Researcher: The target is an ANTAR domain-containing protein from Streptomyces, and the binder is a nanobody.

Target sequence: MAFFAISRSRPLTLLSAADLATENERLERECEQLRRAVASHAVVDQALGAVVALGQIAPEEAWRALRDVSQRTNTKLRTVAEHVLAFAQGAELPEAERLELRRAIARYRR

Starting nanobody: QVQLVESGGGVVQPGRSLRLSCAASGSIGRVRTLGWYRQAPGKQRELVASIIVQLELTNYADSVKGRFTISRDNSKNTMYLQMNSLKPEDTAVYYCYALKVERGPSGRIDAYDYWGQGTQVTVSS

Folding the sequences together gives this model.
């Protein structure tokens, strides 16, 4: 069975059922990659929200605090965010990150 | 079992000071937040001050900033609220509070709170 498909960058073409199955698999992989990217940004955004709540500071200051911790401990921002979220859930922060987060929040509260 | 016991309340004139204490007994373990709440007659219970223990971060209600100070004695398992420049609107029952947060077996966050019985603070001329 042949199908017609529309592409943003191609003229209308005649596709077989096998061609449609291949294109669907490609699109499914692309959606999964996009879902993972969205999930990654969500972790940083959730950590931002945790720092806002814990430090009672504005979102911009909470962002700077996370960035400062990342830079001063030579730890990737996503990893710091994961540790902050785990801390919000009852885990302990690594000692270096604990000290730098405390200092960063203190800098931005006033 | 965990118990929180407040002390130090009383009747004082405006402008004076009081210091509240909260002693913890039992196997409280590691807590995330310690704090003080208060409830005035006819009003809802409100946060006065808190400490996020591991970060040593203190938070205060706007109405008490600059007048009240929360602190801990690490050696005595005791928390304090120093209340200076007391006003009639500070009249309330003051409660000691502890929040323990941990990840449960399924990865869910379990939160356990503990409350003291309260101590009366009355500020009147």

Where does the nanobody sit?

Modeller: On a mostly helical surface, where the target's hydrophobic L54, F87, L101 and I105 lie among glutamines and arginines. Numbering runs sequentially along each chain, without an antibody scheme. None of these binders has been made or tested, so structures and outcomes alike are computed.

Researcher: Does Q54Y with I109V improve recognition of the target?

Modeller: No, predicted recognition worsens. In the starting binder, Q54 in CDR2 rests against the target's F87 and E92 and hydrogen-bonds to its R98 and L93 backbone, while I109 in CDR3 touches target Q89. The variant has no reliable pose, and neither mutation can be blamed alone.

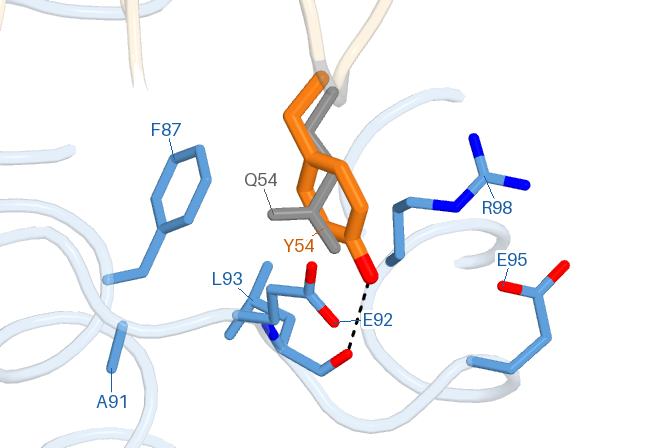
Q54Y near target F87, E92, L93 and R98, with the old side chain gray, the new one orange and target residues blue. Only one of the repeated predictions is pictured each time, with dashes for its possible hydrogen bonds; a bond that most other predictions lack is treated as absent in the text.

Researcher: Does binding get worse or better with T33I?

Modeller: Worse, the prediction says. Binder T33 in CDR1 has no steady contact with the target, and the isoleucine variant cannot be placed confidently, so contacts don't explain the result.

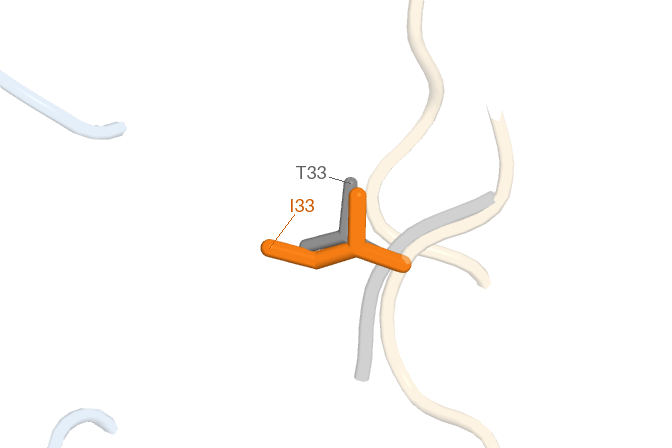
T33I laid onto the earlier design's pose, with no target residue close enough to draw.

Researcher: Is R32N an upgrade?

Modeller: Yes, a large predicted upgrade, and it becomes the running best. Asparagine keeps this CDR1 position's hydrogen bond to the target's A88 backbone and adds packing against target L54. The pose shifts: binder I52 and Q54 give up some contacts, while binder R30 gains hydrogen bonds to the target backbone at A88 and Q89. The shorter side chain may let CDR1 settle closer.

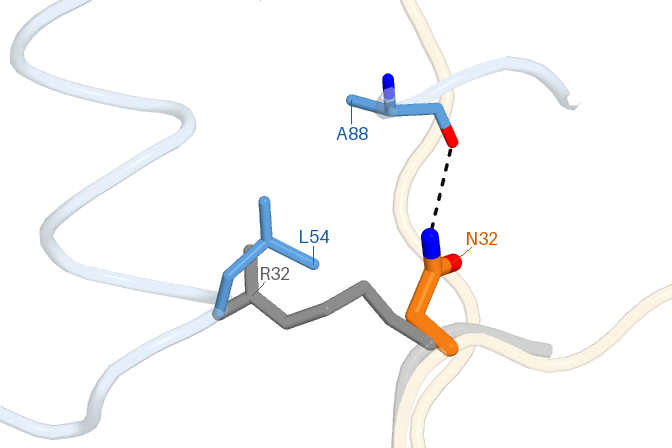
R32N beside target L54 and A88, with the old binder laid onto the new pose.

Researcher: Does L99W retain, exceed or fall short of the running best's binding?

Modeller: It is predicted to fall far short. Binder L99 in CDR3 only grazes target A53 and Q56, and with tryptophan no dependable pose emerges. The bulky ring may not fit there.

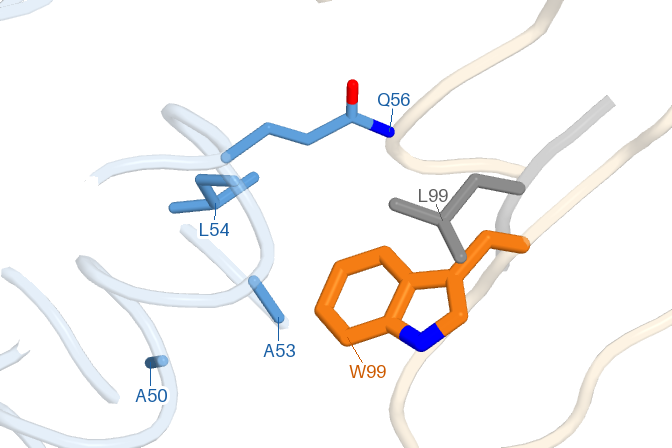
L99W near target A50, A53, L54 and Q56.

Researcher: Is L99R with R103L expected to enhance or reduce affinity?

Modeller: It is expected to enhance it, and both mutations join the running best. Where leucine hardly reached, binder R99 hydrogen-bonds to the target's A53 backbone and lies against its Q56, plausibly because arginine is long, flexible and a good donor to carbonyls. Binder position 103, also in CDR3, trades a hydrogen bond to target Q46 for packing, and packing on target Q89 for a bond from its own backbone. The two mutations' contributions can't be separated.

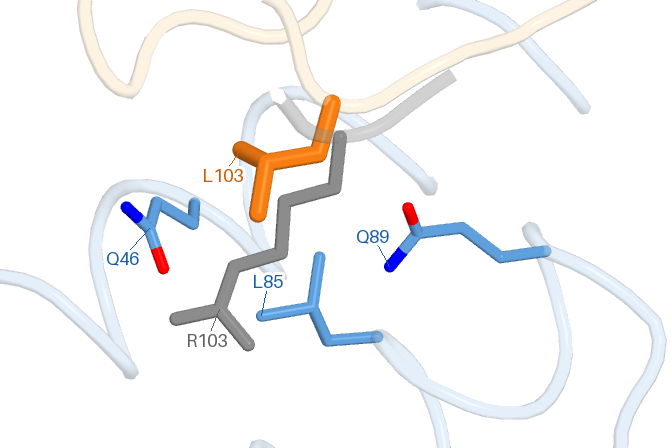
R103L beside target Q46, L85 and Q89.

Researcher: Does I52V with E56D confer improved recognition?

Modeller: No, modelled recognition worsens sharply. In CDR2, binder residue 52 only skims the target either way. Binder E56 forms a salt bridge with target R98, which aspartate loses while keeping the backbone bond to target R102. The same charge on a shorter side chain probably can't reach, though either mutation could contribute to the drop.

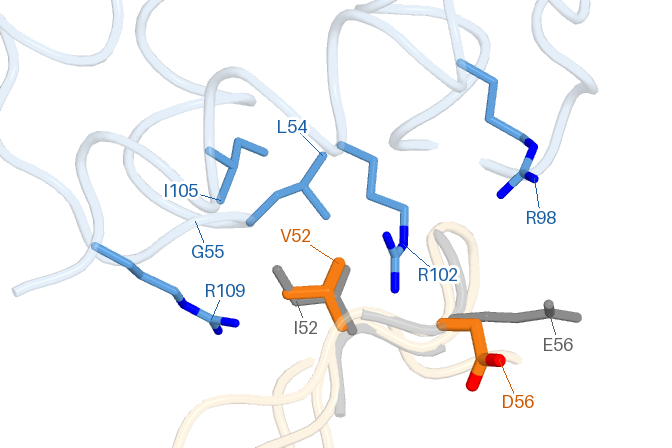
I52V and E56D with target L54, R98, R102 and R109.

Researcher: Can you tell me whether binding gets worse or better with E56W and I109F?

Modeller: Much worse, by prediction. Tryptophan loses the salt bridge to target R98. Binder I109 sits against target Q46, G49 and A50; phenylalanine leaves Q46 and spreads to target L85, A88 and Q89. Meanwhile binder R30, N32 and Y97 lose hydrogen bonds, so the added bulk may be unsettling polar contacts elsewhere.

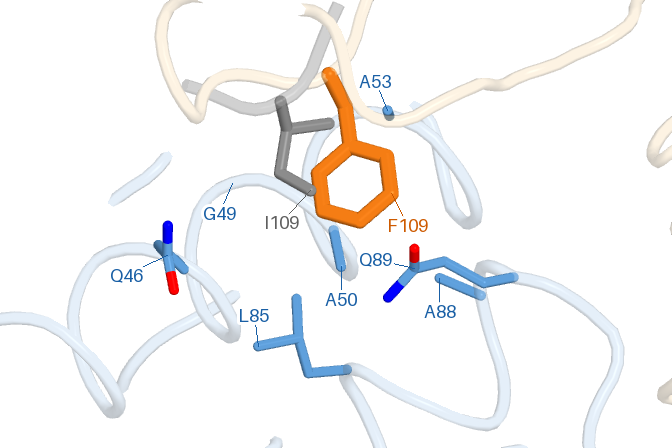
I109F among target Q46, G49, A50, L85, A88 and Q89.

Researcher: Is N32I with E56I an upgrade?

Modeller: No, a steep predicted downgrade. Binder I32 still touches target L54, but its hydrocarbon side chain cannot hydrogen-bond to the target's A88 backbone, and binder R30 loses its bond there too. Binder I56 cannot form the salt bridge with target R98. Either polar loss could matter.

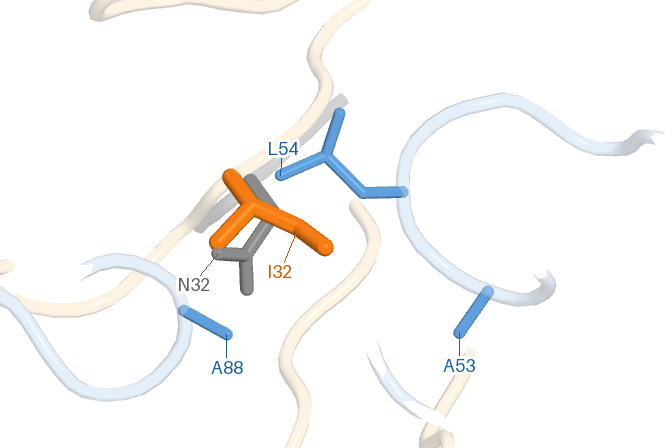
N32I beside target A53, L54 and A88.

Researcher: Determine whether I52V with L55I retains, exceeds or falls short of the running best's binding.

Modeller: It falls far short in the model. Binder residue 52 stays marginal. Binder L55 in CDR2 nestles against target F87, L101 and R102, with backbone hydrogen bonds to target R98 and R102. Isoleucine touches R98 but loses L101 and those bonds. Branching next to the backbone may suit this spot poorly, although the mutation isn't isolated.

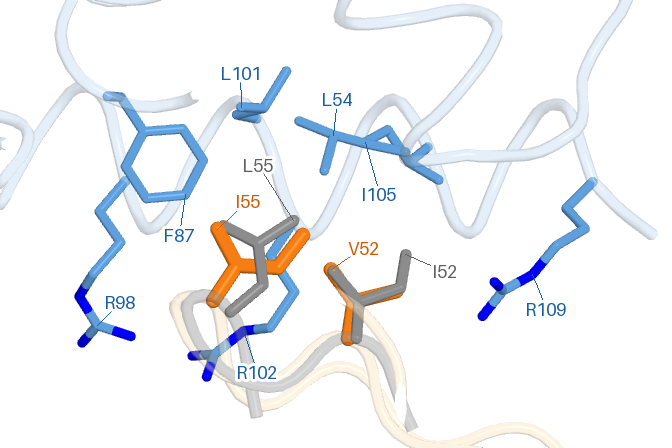
L55I and I52V with target L54, F87, R98, L101 and R102.

Researcher: Is L57I expected to be affinity-enhancing or affinity-reducing?

Modeller: Expected to be strongly reducing. Binder L57 in CDR2 lies along a target helix, across R102, I105, A106 and R109. Isoleucine loses A106 and R109, and hydrogen bonds from binder T58, Y97 and R99 disappear, despite new contacts from binder S50 and I52. These side chains are isomers, so shape is the likely cause.

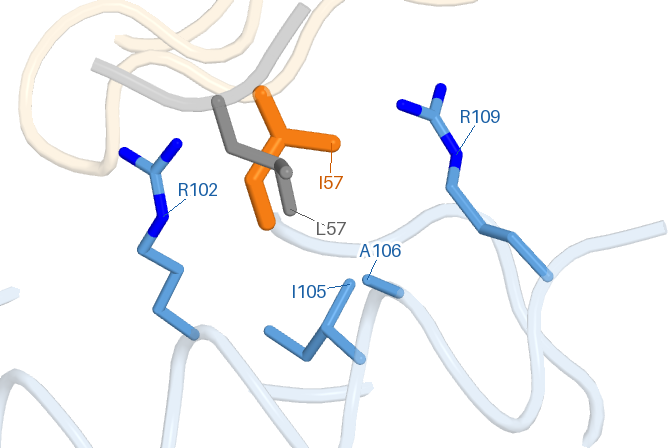
L57I against target R102, I105, A106 and R109.

Researcher: Does I52R with I109V improve recognition?

Modeller: No, predicted recognition is far worse, with no trustworthy pose. Arginine puts a long, charged side chain where binder I52 brushes target L54, G55 and I105, and valine shortens the side chain resting on target Q46, G49 and A50. Either might be responsible.

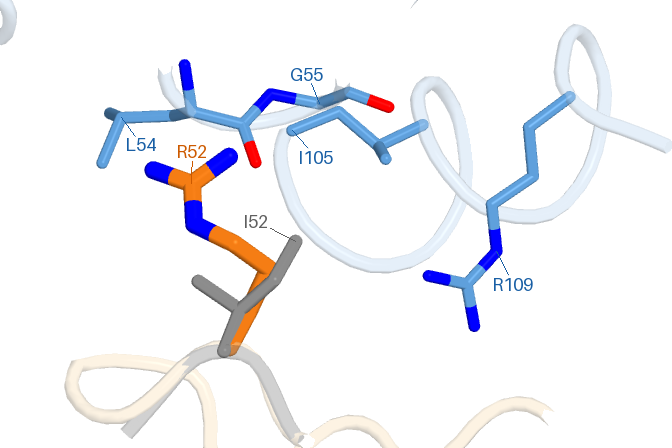
I52R laid onto the earlier design's pose, near target L54, G55, I105 and R109.

Researcher: Is binding worse or better with I52V alone?

Modeller: Worse, as computed. Valine keeps only a faint touch on target L54, and binder L103 loses its backbone bond to target Q89, changes that don't clearly explain the result. The drop is smaller than when I52V accompanies E56D or L55I, suggesting those mutations carry costs of their own.

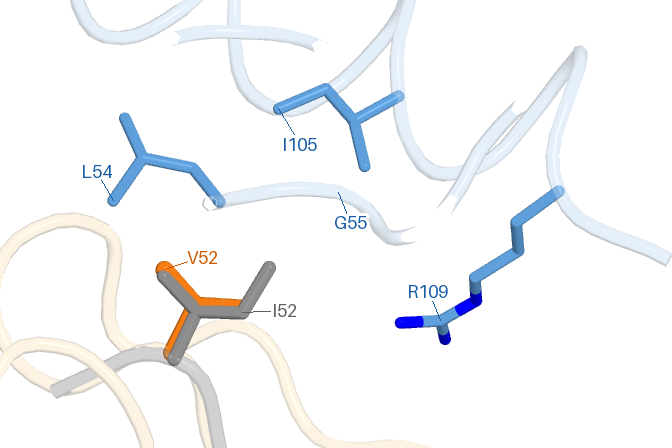
I52V near target L54, G55, I105 and R109.

Researcher: Is I109R an upgrade?

Modeller: No, a major downgrade in the prediction. The binder's new arginine leaves target Q46, G49 and A50 for A91, and the pose shifts. Binder R30 gains a salt bridge with target E92 but loses its hold on target A88 and Q89. A glycine and alanine surface offers a charge little, and probably prefers a compact hydrophobic partner.

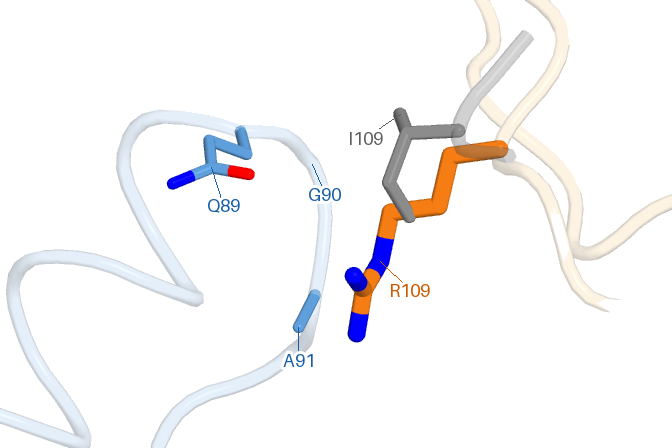
I109R near target Q89, G90 and A91, with the old binder laid onto the new pose.

Researcher: Does R99P retain, exceed or fall short of the running best's binding?

Modeller: Its predicted binding falls far short. Proline cannot supply arginine's hydrogen bond to the target's A53 backbone, and it loses the packing on target Q56. Binder R30 also lets go of target A88 and Q89, though binder T33 and V101 gain contacts. Proline's rigid ring may additionally distort the base of CDR3.

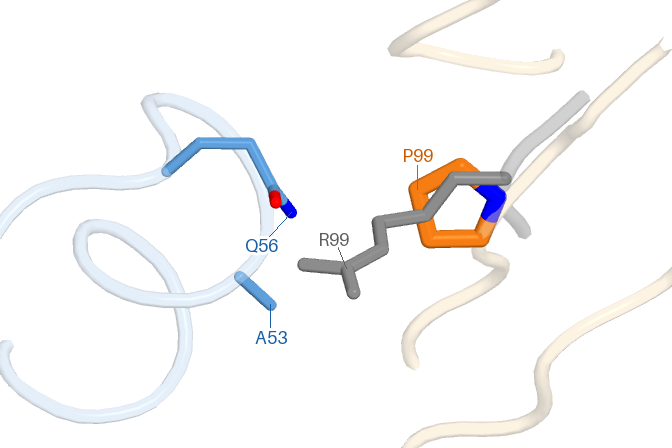
R99P beside target A53 and Q56.

Researcher: Is T33I with Q54G expected to enhance or reduce affinity?

Modeller: It is expected to enhance it, and both mutations enter the running best. Binder I33 packs against target L54 and Q56, which threonine only grazes in this pose. Binder G54 gives up glutamine's packing on target F87 and its hydrogen bonds to F87 and R98. Fuller packing or a more flexible CDR2 might outweigh that, but neither mutation earns sole credit. T33I alone fares worse in the starting design, so its effect seems to depend on context.

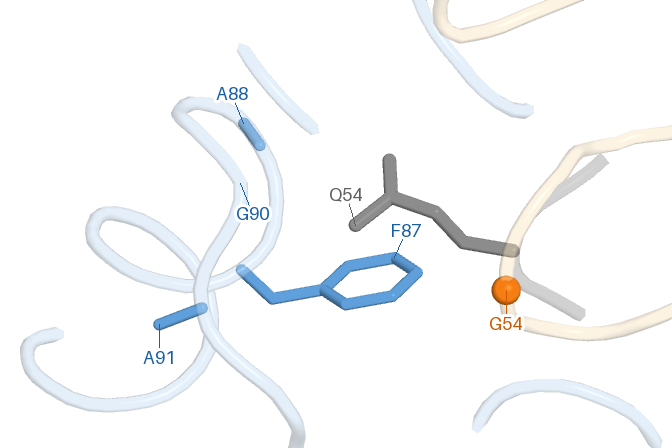
Q54G near target F87, A88, G90 and A91.

Researcher: Does R30H with T58E confer improved recognition?

Modeller: No, predicted recognition is about the same, and the running best stays. Histidine keeps CDR1's packing on target Q89 and G90 but loses arginine's hydrogen bonds to the target backbone. In CDR2, binder E58 gains a bond from its own backbone to target R109, which threonine scarcely touches. The effects may cancel, or both may be small.

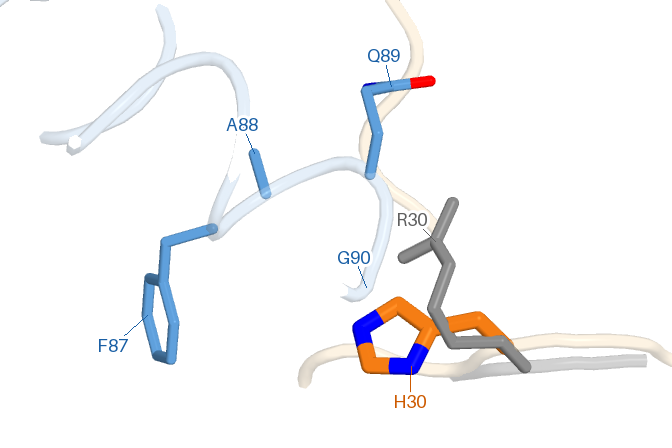
R30H beside target F87, A88, Q89 and G90.

Researcher: Does binding get worse or better with G54I?

Modeller: Much worse, the model indicates. Isoleucine packs against target F87, where glycine makes only glancing contact, and binder I52 moves from target I105 to R109. The contacts don't account for so large a drop; perhaps a branched residue restricts the CDR2 turn.

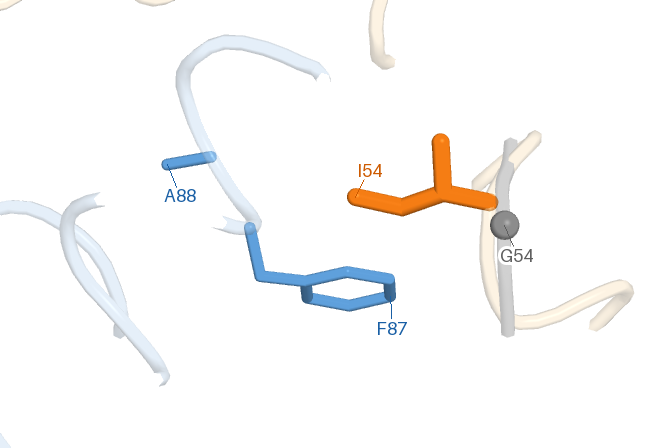
G54I beside target F87 and A88.

Researcher: Is V101D an upgrade?

Modeller: No, a large predicted downgrade. Binder V101 in CDR3 rests on target A53, whereas aspartate merely skirts target A53, L54 and A88. Binder I33, I52 and G107 lose contacts too. A carboxylate on this nonpolar patch would probably shed water without finding a compensating partner.

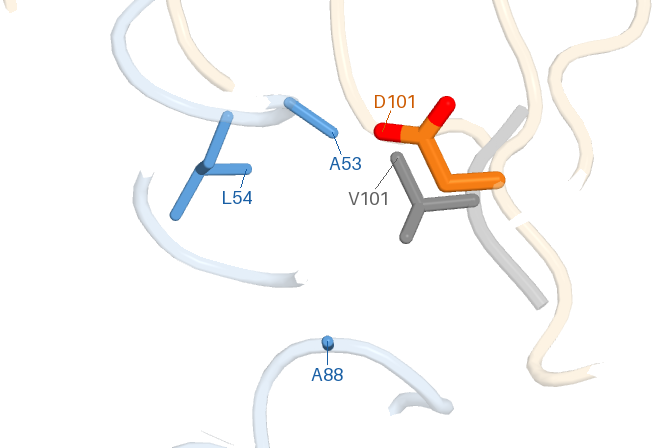
V101D near target A53, L54 and A88.

Researcher: Determine whether L55D retains, exceeds or falls short of the running best's binding.

Modeller: It is predicted to fall far short. Binder L55 fits against target F87, R98, L101 and R102, and the aspartate variant finds no convincing pose. Despite the nearby arginines, this spot appears to need hydrophobic packing more than an opposite charge.

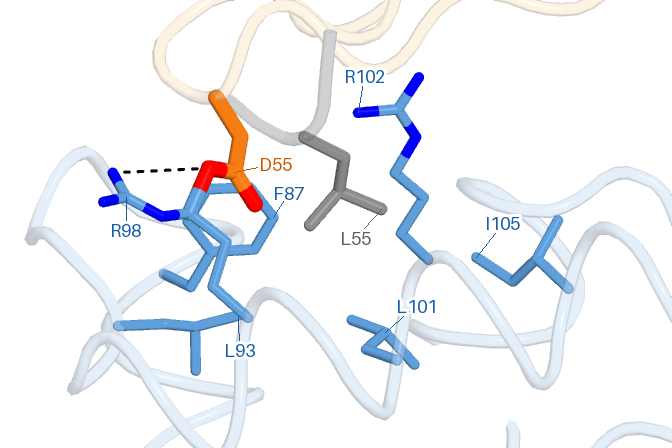
L55D among target F87, R98, L101 and R102.

Researcher: Which design is best overall?

Modeller: The one carrying R32N, T33I, Q54G, L99R and R103L. It is predicted to bind far better than the starting nanobody, with a confidently modelled interface.

Final sequence: QVQLVESGGGVVQPGRSLRLSCAASGSIGRVNILGWYRQAPGKQRELVASIIVGLELTNYADSVKGRFTISRDNSKNTMYLQMNSLKPEDTAVYYCYARKVELGPSGRIDAYDYWGQGTQVTVSS

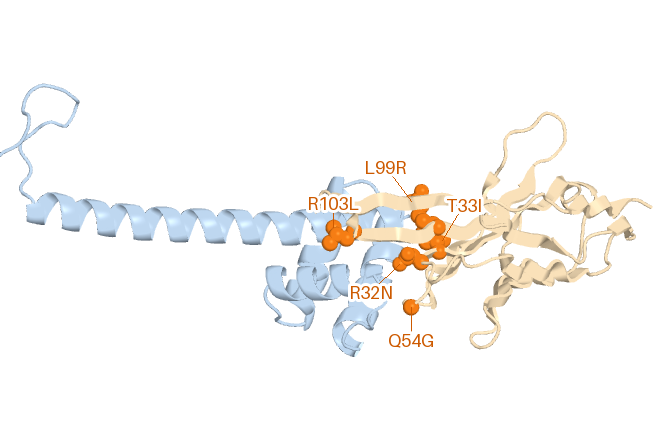
The final complex, with the target pale blue, the binder pale orange and side chains that differ from the start as orange spheres.

Researcher: What does this target want from a binder?

Modeller: The predictions favor aliphatic side chains of the appropriate shape. Binder leucines at 55 and 57 cover target F87 and the helix from R98 to R109. Binder I33, V101, L103 and I109 cover the target stretch from Q46 to Q56, and binder I52 meets target I105.

They also favor hydrogen-bond donors that reach the target's backbone: binder N32 to target A88, binder R99 to target A53, and binder R30 to target A88 and Q89, though histidine is tolerated at 30 alongside T58E. Glycine suits binder position 54 in the company of I33. Binder E56 looks worth keeping, but it is never changed alone, and its salt bridge is absent from the final model.

The predictions argue against charge at binder positions 55, 101 and 109, tryptophan or proline at 99, and isoleucine at 54. Even conservative swaps such as L57I and I52V weaken predicted binding, and a new contact is worth judging only together with what the rest of the interface loses.